Client: The target is an ester cyclase from the Enterobacter cloacae complex: FIQQSPLAVNFIDKTPPEGRKQGPEGAILASRAFRTAVPDLRCDVEQMIISGNRVVSHLHFHGTFTGTFGELKGKGQKIDFIATDIYEINDGKIVANWHIEDNLTLMKQLGAL

The starting nanobody is: QVQLQESGGGLVQPGGSLRLSCAASGFTFDFLWDSWVRQAPGEGREWVSVIVWSNGKTYYVDSVKGRFTIARDNVKNTLYLLMDSLKSDDTAVYYCAKFLQRGLSDGVLYWGQGTQVTVSS

Co-folded model of the target and the binder:
């Protein structure tokens, strides 16, 4: 049998962007919106640190902006930016996340600046 | 539907060796990383080792470095943990856990059922 551990119902976003709801719904909606913009999104792990119940991933995201992001329509722009996630895991569930990305680079690539 | 099944656990003397396997099926997506996690009696789950899917980099908790080796066979879609120089402190249920990142900050862990490893004289 499969045991899935999505974001916990009491999941806490420790670094919420403006306007994001707490709980798993905020992260899921943001993730879906970004994959709509960048359907070929890939993620590579550049570094990882594991300590107790925390997993830290330094990530490199790649893709092509071919979908839509708000009012912006993709024209095939390259998406290539870094991010770091810290996940707190309790009883096999993801209960918290600290996230930061190179947002200036990403916004320029999307044409939002 | 994703299915993960561990095997290869058992009773072994201190200093002995085991190879754990985790067979995976029922998926159409790539995981970001695969791992082994153990749970000793009365304790929480402890991450033991991770292998990154895209580049094969491996990570280990300090207590198993030099003794355990994580490996993947992409042809058989099987994850392994080679355990050497086993100690009584390694006694635990060992789970394979595979992580799917669905987007920014959004992940799911898939767990197997676990296989018991007991190290005793």
């Amino acid at each position: 049998f499969i045991q899935q551990s999505p974001l916990a119902v009491n999941f806490i976003d420790k670094t919420p962007p403006e306007g994001r709801k707490q709980g798993p719904e905020g992260a899921i909606l943001a993730s879906r919106a970004f994959r709509t913009a960048v359907p070929d999104l890939r993620c590579d792990v550049e570094q990882m640190i594991i300590s107790g119940n925390r997993v830290v991933s330094h990530l490199h995201f790649h893709g092509t902006f071919t979908g839509t992001f708000g009012e912006l329509k993709g024209k095939g722009q390259k998406i290539d930016f870094i991010a770091t996630d810290i996940y707190e895991i309790n009883d096999g569930k993801i209960v918290a996340n600290w996230h930061i990305e190179d947002n200036l680079t990403l916004m320029k690539q999307l044409g939002a600046l | 539907q994703v299915q993960l099944q561990e095997s290869g656990g058992g009773l072994v003397q201190p200093g002995g060796s085991l190879r754990l396997s985790c067979a995976a099926s029922g998926f159409t997506f790539d995981f970001l990383w695969d791992s082994w996690v153990r749970q000793a009696p009365g304790e929480g789950r402890e991450w033991v080792s991770v292998i990154v899917w895209s580049n094969g980099k491996t990570y280990y908790v300090d207590s198993v470095k030099g003794r355990f080796t994580i490996a993947r066979d992409n042809v058989k879609n099987t994850l392994y943990l080679l355990m050497d120089s086993l100690k009584s402190d390694d006694t635990a249920v060992y789970y394979c856990a595979k992580f799917l990142q669905r987007g920014l900050s959004d992940g799911v862990l898939y767990w197997g059922q676990g296989t018991q490893v007991t190290v005793s004289s």

Where does it sit?

Consultant: Its CDR2 lies against the target strand carrying V45 and M48, while CDR3 reaches between the helix bearing target S31 and F34 and the strands bearing target F61, Y87 and H99. Numbering is sequential along each chain, not an antibody scheme. Every structure and every verdict on binding here is computed rather than measured.

Client: What does the first trial, L104->Y in CDR3, do?

Consultant: It ranks worse. Leucine nestles among target F34, F61, F81 and H99, whereas the tyrosine variant cannot be placed reliably. This aromatic pocket probably has trouble accommodating a larger ring with a polar tip.

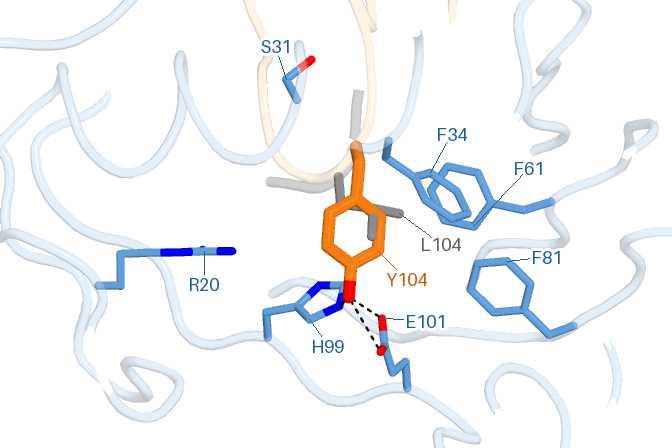
L104->Y, old side chain gray and new orange, with target residues including F34, F61, F81 and H99 in blue. Only one of the repeated predictions is pictured each time, with dashes for its possible hydrogen bonds; the description keeps to bonds found in a majority of the models.

Client: And W53->T in CDR2?

Consultant: That ranks far better and becomes the parent sequence, the design that mutations are made on and compared with. Neither residue keeps in contact with the target, so the effect seems indirect. Binder E46 and W47, in the framework, now meet the target's G52–N53 loop, with a backbone hydrogen bond from W47 to G52, although CDR3 loses contacts with target I28 and H99.

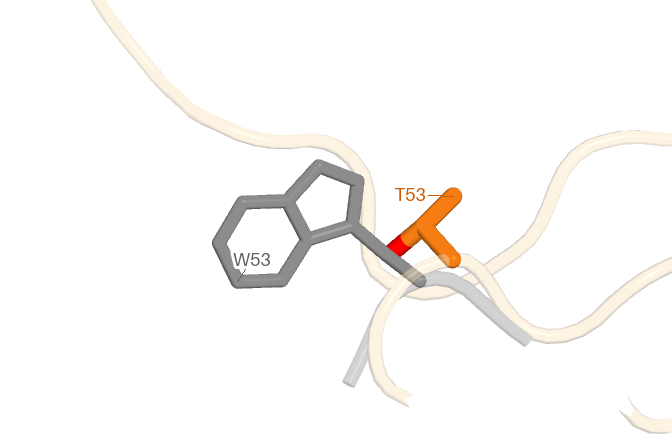
W53->T, with no target residue near enough to draw.

Client: What about Q101->V in CDR3?

Consultant: It is predicted to be very harmful. Glutamine rests against target C43 and F61, and with valine no dependable arrangement emerges. A short, branched side chain may lack the reach needed here.

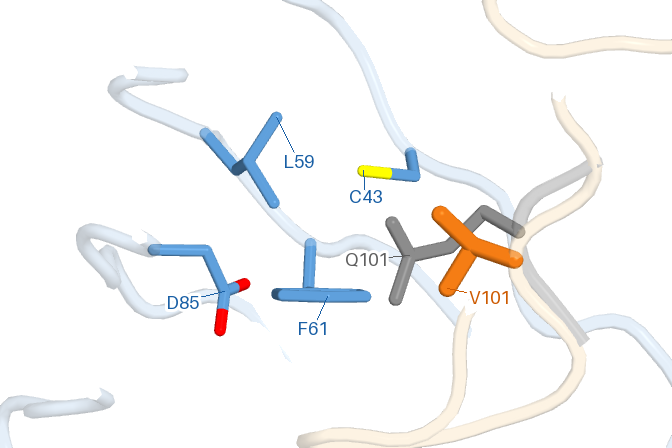
Q101->V with target C43, L59, F61 and D85.

Client: Suppose F27->S in CDR1 comes with L100->R, Q101->K and R102->L in CDR3?

Consultant: Together they rank better, giving a new parent sequence. K101 keeps the contact with target F61 and adds a salt bridge to target D85 and a hydrogen bond to target Y87. L102 retains a backbone hydrogen bond to target R35 but not to S31, and positions 27 and 100 have no stable contact before or after. Lysine's greasy stem and charged tip offer a plausible explanation, though this trial isolates no mutation.

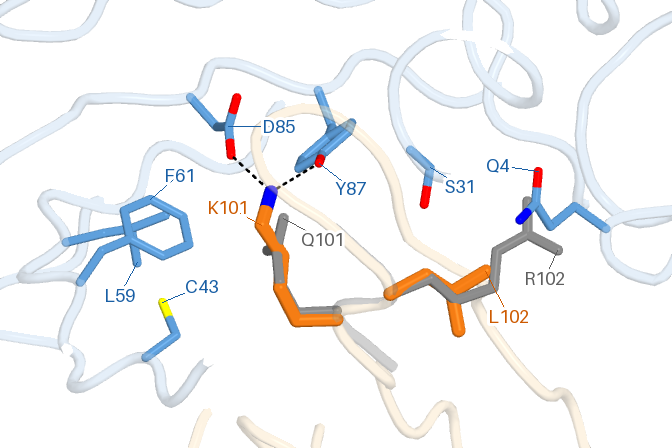
Q101->K and R102->L with target S31, F61, D85 and Y87.

Client: How do W33->F, T53->W, L102->I and D106->F fare?

Consultant: By the model, that variant is much less likely to bind. Position 33 still touches target M48 and V55, and F106 extends from target A27 to L7 and P24, but I102 loses the bond to target R35. Undoing the helpful mutation at 53 may contribute.

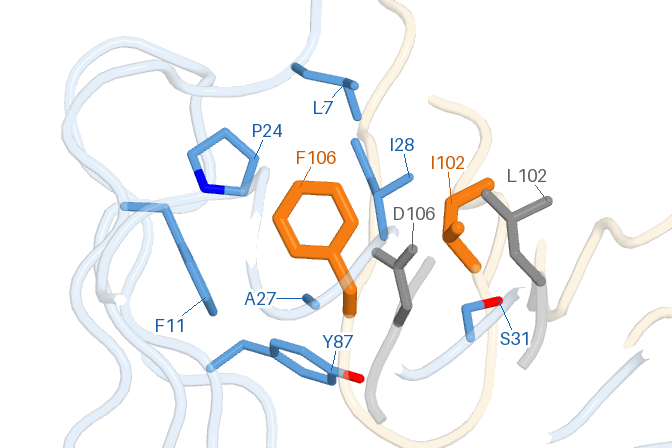
D106->F and L102->I with target L7, P24, A27 and S31.

Client: And V50->L, V52->I, L102->Q and G107->S?

Consultant: They rank far worse. L50 adds target I50, I52 loses target M48, Q102 keeps the backbone bond, and S107 gains a hydrogen bond to target Y87. Meanwhile the framework lets go of target G52 and N53, which may outweigh the local gains.

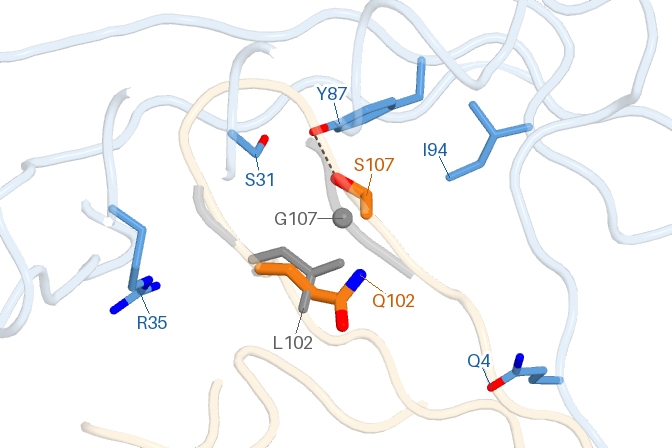
G107->S and L102->Q with target S31, R35, Y87 and I94.

Client: What happens with L32->I in CDR1?

Consultant: It is predicted to be harmless but no improvement, so the parent sequence stays. Leucine touches target C43 and V45, isoleucine only V45. This hydrophobic patch appears to accept either shape.

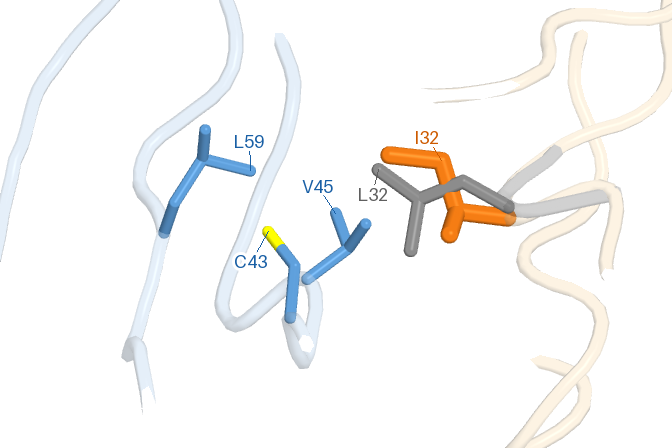
L32->I with target C43, V45 and L59.

Client: And its neighbor, W33->F, alone?

Consultant: That is predicted to diminish binding sharply. Tryptophan spans target M48 and V55, while phenylalanine reaches only M48, and binder Y59 loses target Q47. The larger ring probably covers this nonpolar strand surface better.

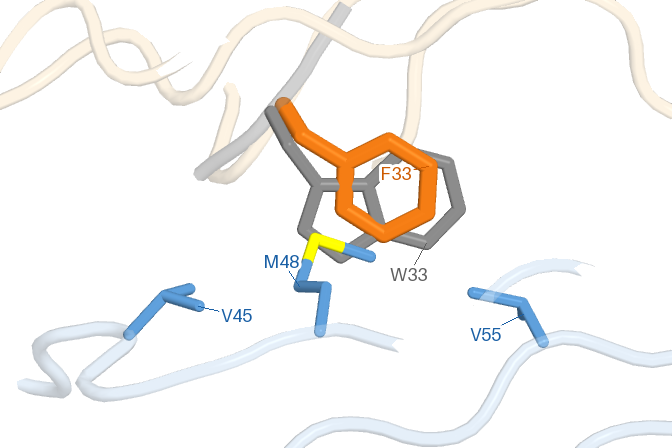
W33->F with target V45, M48 and V55.

Client: What of Y59->R, K101->R, L102->F and D106->E?

Consultant: The set ranks far worse. R101 preserves the bonds to target D85 and Y87, and E106 still touches target A27. However, R59 trades packing for a hydrogen bond to the target M48 backbone, F102 only grazes target S31 and R35, and the framework leaves target G52 and N53. No single mutation can be blamed.

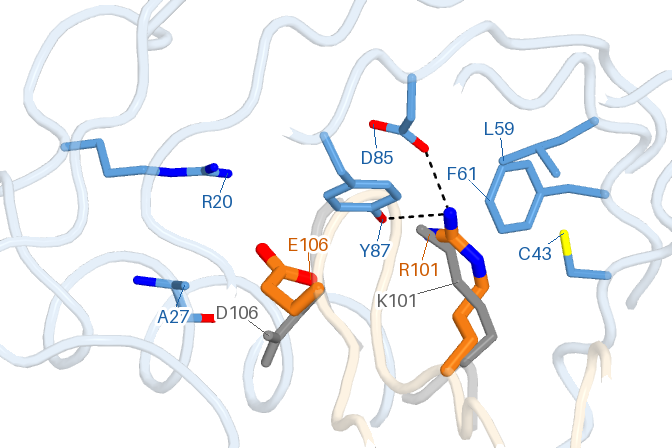
K101->R and D106->E with target A27, F61, D85 and Y87.

Client: How does Y59->V in CDR2 compare?

Consultant: It ranks about level and is not carried forward. Tyrosine lies against target Q47 and M48, valine against M48 and I50. Nonpolar contact around M48 may be enough, with or without a ring.

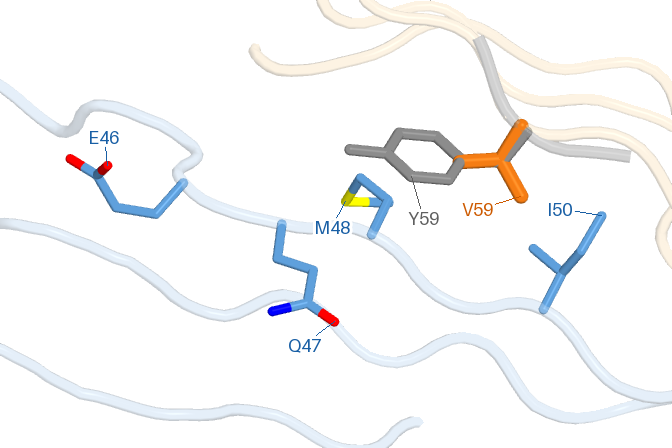
Y59->V with target E46, Q47, M48 and I50.

Client: And K101->E?

Consultant: This mutation is predicted to be harmful. Glutamate touches target C43 but gives up lysine's contacts with target F61, D85 and Y87. A negative charge near D85 is probably repelled, which supports a role for the salt bridge.

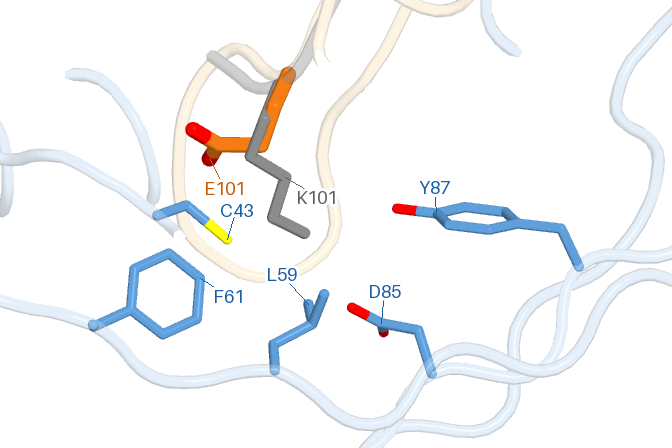
K101->E with target C43, F61, D85 and Y87.

Client: What does L104->M do?

Consultant: Predicted binding is essentially unchanged, and the parent sequence stands. Methionine keeps target F34, F61 and F81, exchanging target H99 for target E101 and L106. A flexible nonpolar chain seems to fit as well as leucine.

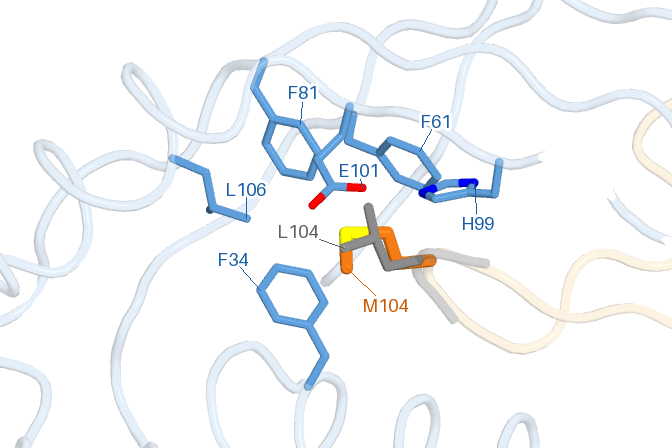
L104->M with target F34, F61, F81, E101 and L106.

Client: And L104->V?

Consultant: It too is predicted to be harmless, and leucine stays. Valine meets the same target phenylalanines, with a backbone hydrogen bond replacing the packing against target H99. Taken with tyrosine and methionine, this suggests a pocket for modestly sized nonpolar side chains.

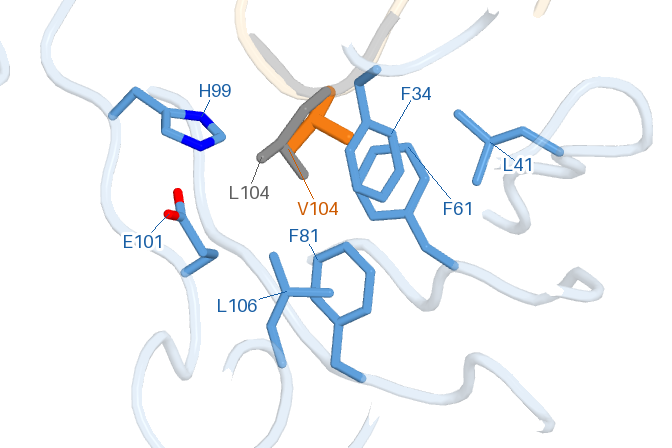
L104->V with target F34, F61, F81 and H99.

Client: What about L32->I, V50->M, F99->L and L102->D?

Consultant: The model makes this combination far less likely to bind. Positions 32, 99 and 102 keep their contacts, and M50 spreads from target M48 to I50 and V55. Yet binder W47 loses target I50 and its bond to target G52. Methionine may crowd W47, though the trial cannot separate the causes.

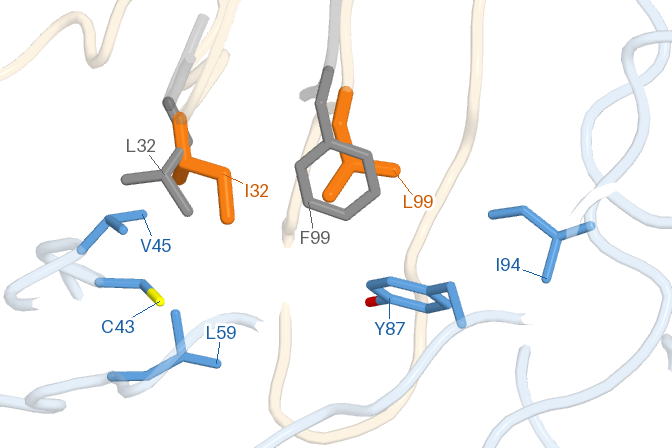
L32->I and F99->L with target C43, V45 and Y87.

Client: How does K101->W fare?

Consultant: It ranks far worse. Tryptophan lies against target L41, R42, C43 and F61, without lysine's bonds to target D85 and Y87. The nanobody shifts, and its W33 comes off target M48 and V55. Fitting the bulky ring apparently costs contacts elsewhere.

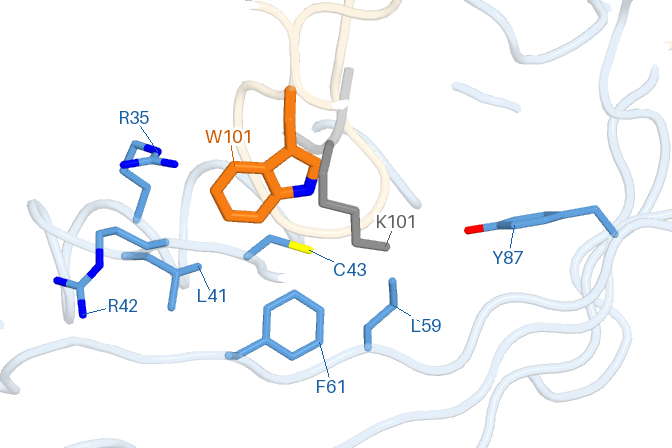
K101->W with target L41, R42, C43 and F61.

Client: And W33->L, F99->L, S105->G and D106->F?

Consultant: They are predicted to diminish binding greatly. The original residues touch target M48, V55, Y87, H99 and A27, but the variant's placement is too uncertain to read new contacts. Shrinking W33 is a suspect, given the phenylalanine result.

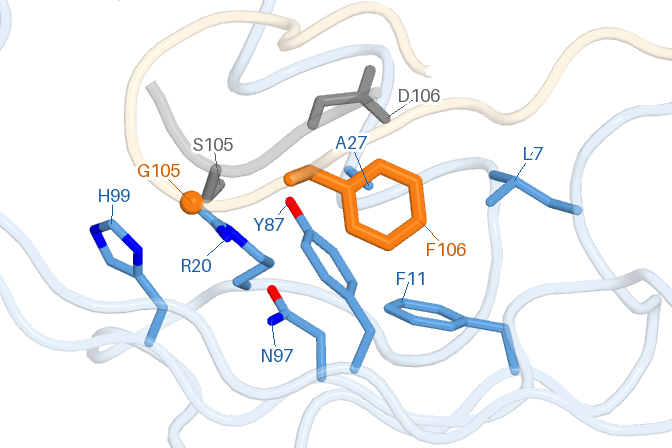
D106->F and S105->G with target A27, Y87, N97 and H99.

Client: What happens with Y59->H?

Consultant: It is predicted to be strongly harmful. Histidine keeps target M48 and hydrogen-bonds to its backbone, but loses target Q47, and the framework releases target G52 and N53. The arginine-containing variant shows a similar pattern. Since valine is tolerated, polarity seems a likelier problem than size.

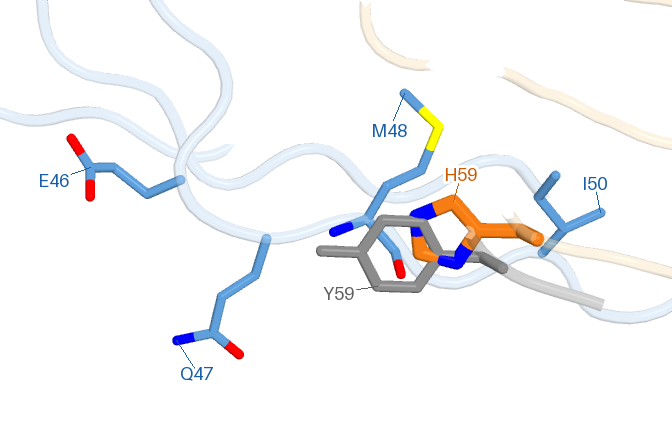
Y59->H with target E46, Q47, M48 and I50.

Client: And K101->Y?

Consultant: That ranks worse. Tyrosine touches target C43 and F61 but lacks the bonds to target D85 and Y87, and binder L104 slips from target F81. Aromatic packing seems a poor substitute for lysine's charged tip.

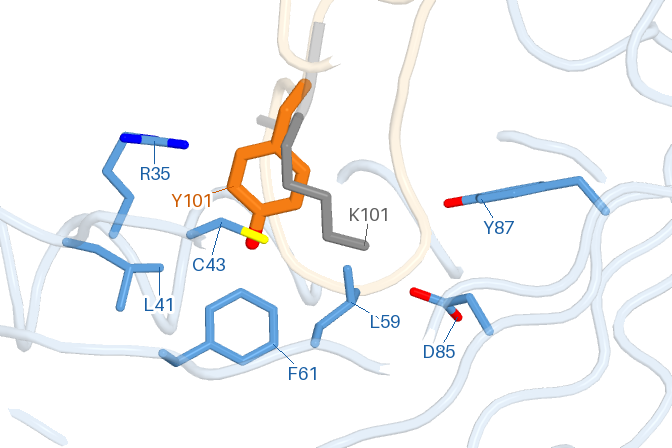
K101->Y with target C43, F61, D85 and Y87.

Client: Which design comes out best?

Consultant: The one carrying F27->S, W53->T, L100->R, Q101->K and R102->L. It ranks far better than the start, with moderate confidence in its predicted interface. Its sequence is: QVQLQESGGGLVQPGGSLRLSCAASGSTFDFLWDSWVRQAPGEGREWVSVIVTSNGKTYYVDSVKGRFTIARDNVKNTLYLLMDSLKSDDTAVYYCAKFRKLGLSDGVLYWGQGTQVTVSS

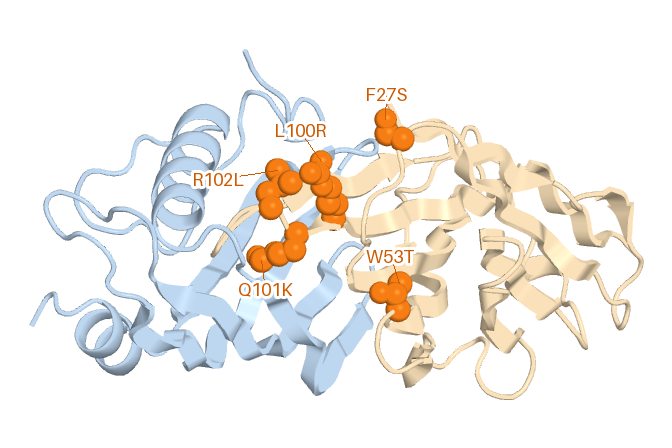
The whole final complex, target pale blue and binder pale orange, with side chains that differ from the start as orange spheres.

Client: So what does this target want from a binder?

Consultant: In CDR3, the predictions favor lysine at 101, reaching past target F61 to D85 and Y87, and leucine, methionine or valine at 104, among target F34, F61 and F81. Along the target strands, they favor tryptophan at binder position 33 over M48 and V55, leucine or isoleucine at 32 beside V45, and tyrosine or valine at 59 against M48. They also prefer threonine to tryptophan at 53, although neither makes a lasting contact.

The framework appears to matter too: the backbone bond from binder W47 to target G52 arrives with a large predicted gain and vanishes in several of the poorest variants. The predictions argue against valine, glutamate or large aromatics at 101, tyrosine at 104, histidine at 59 and a smaller residue at 33. Extra local contacts do not appear to repay the loss of these anchors.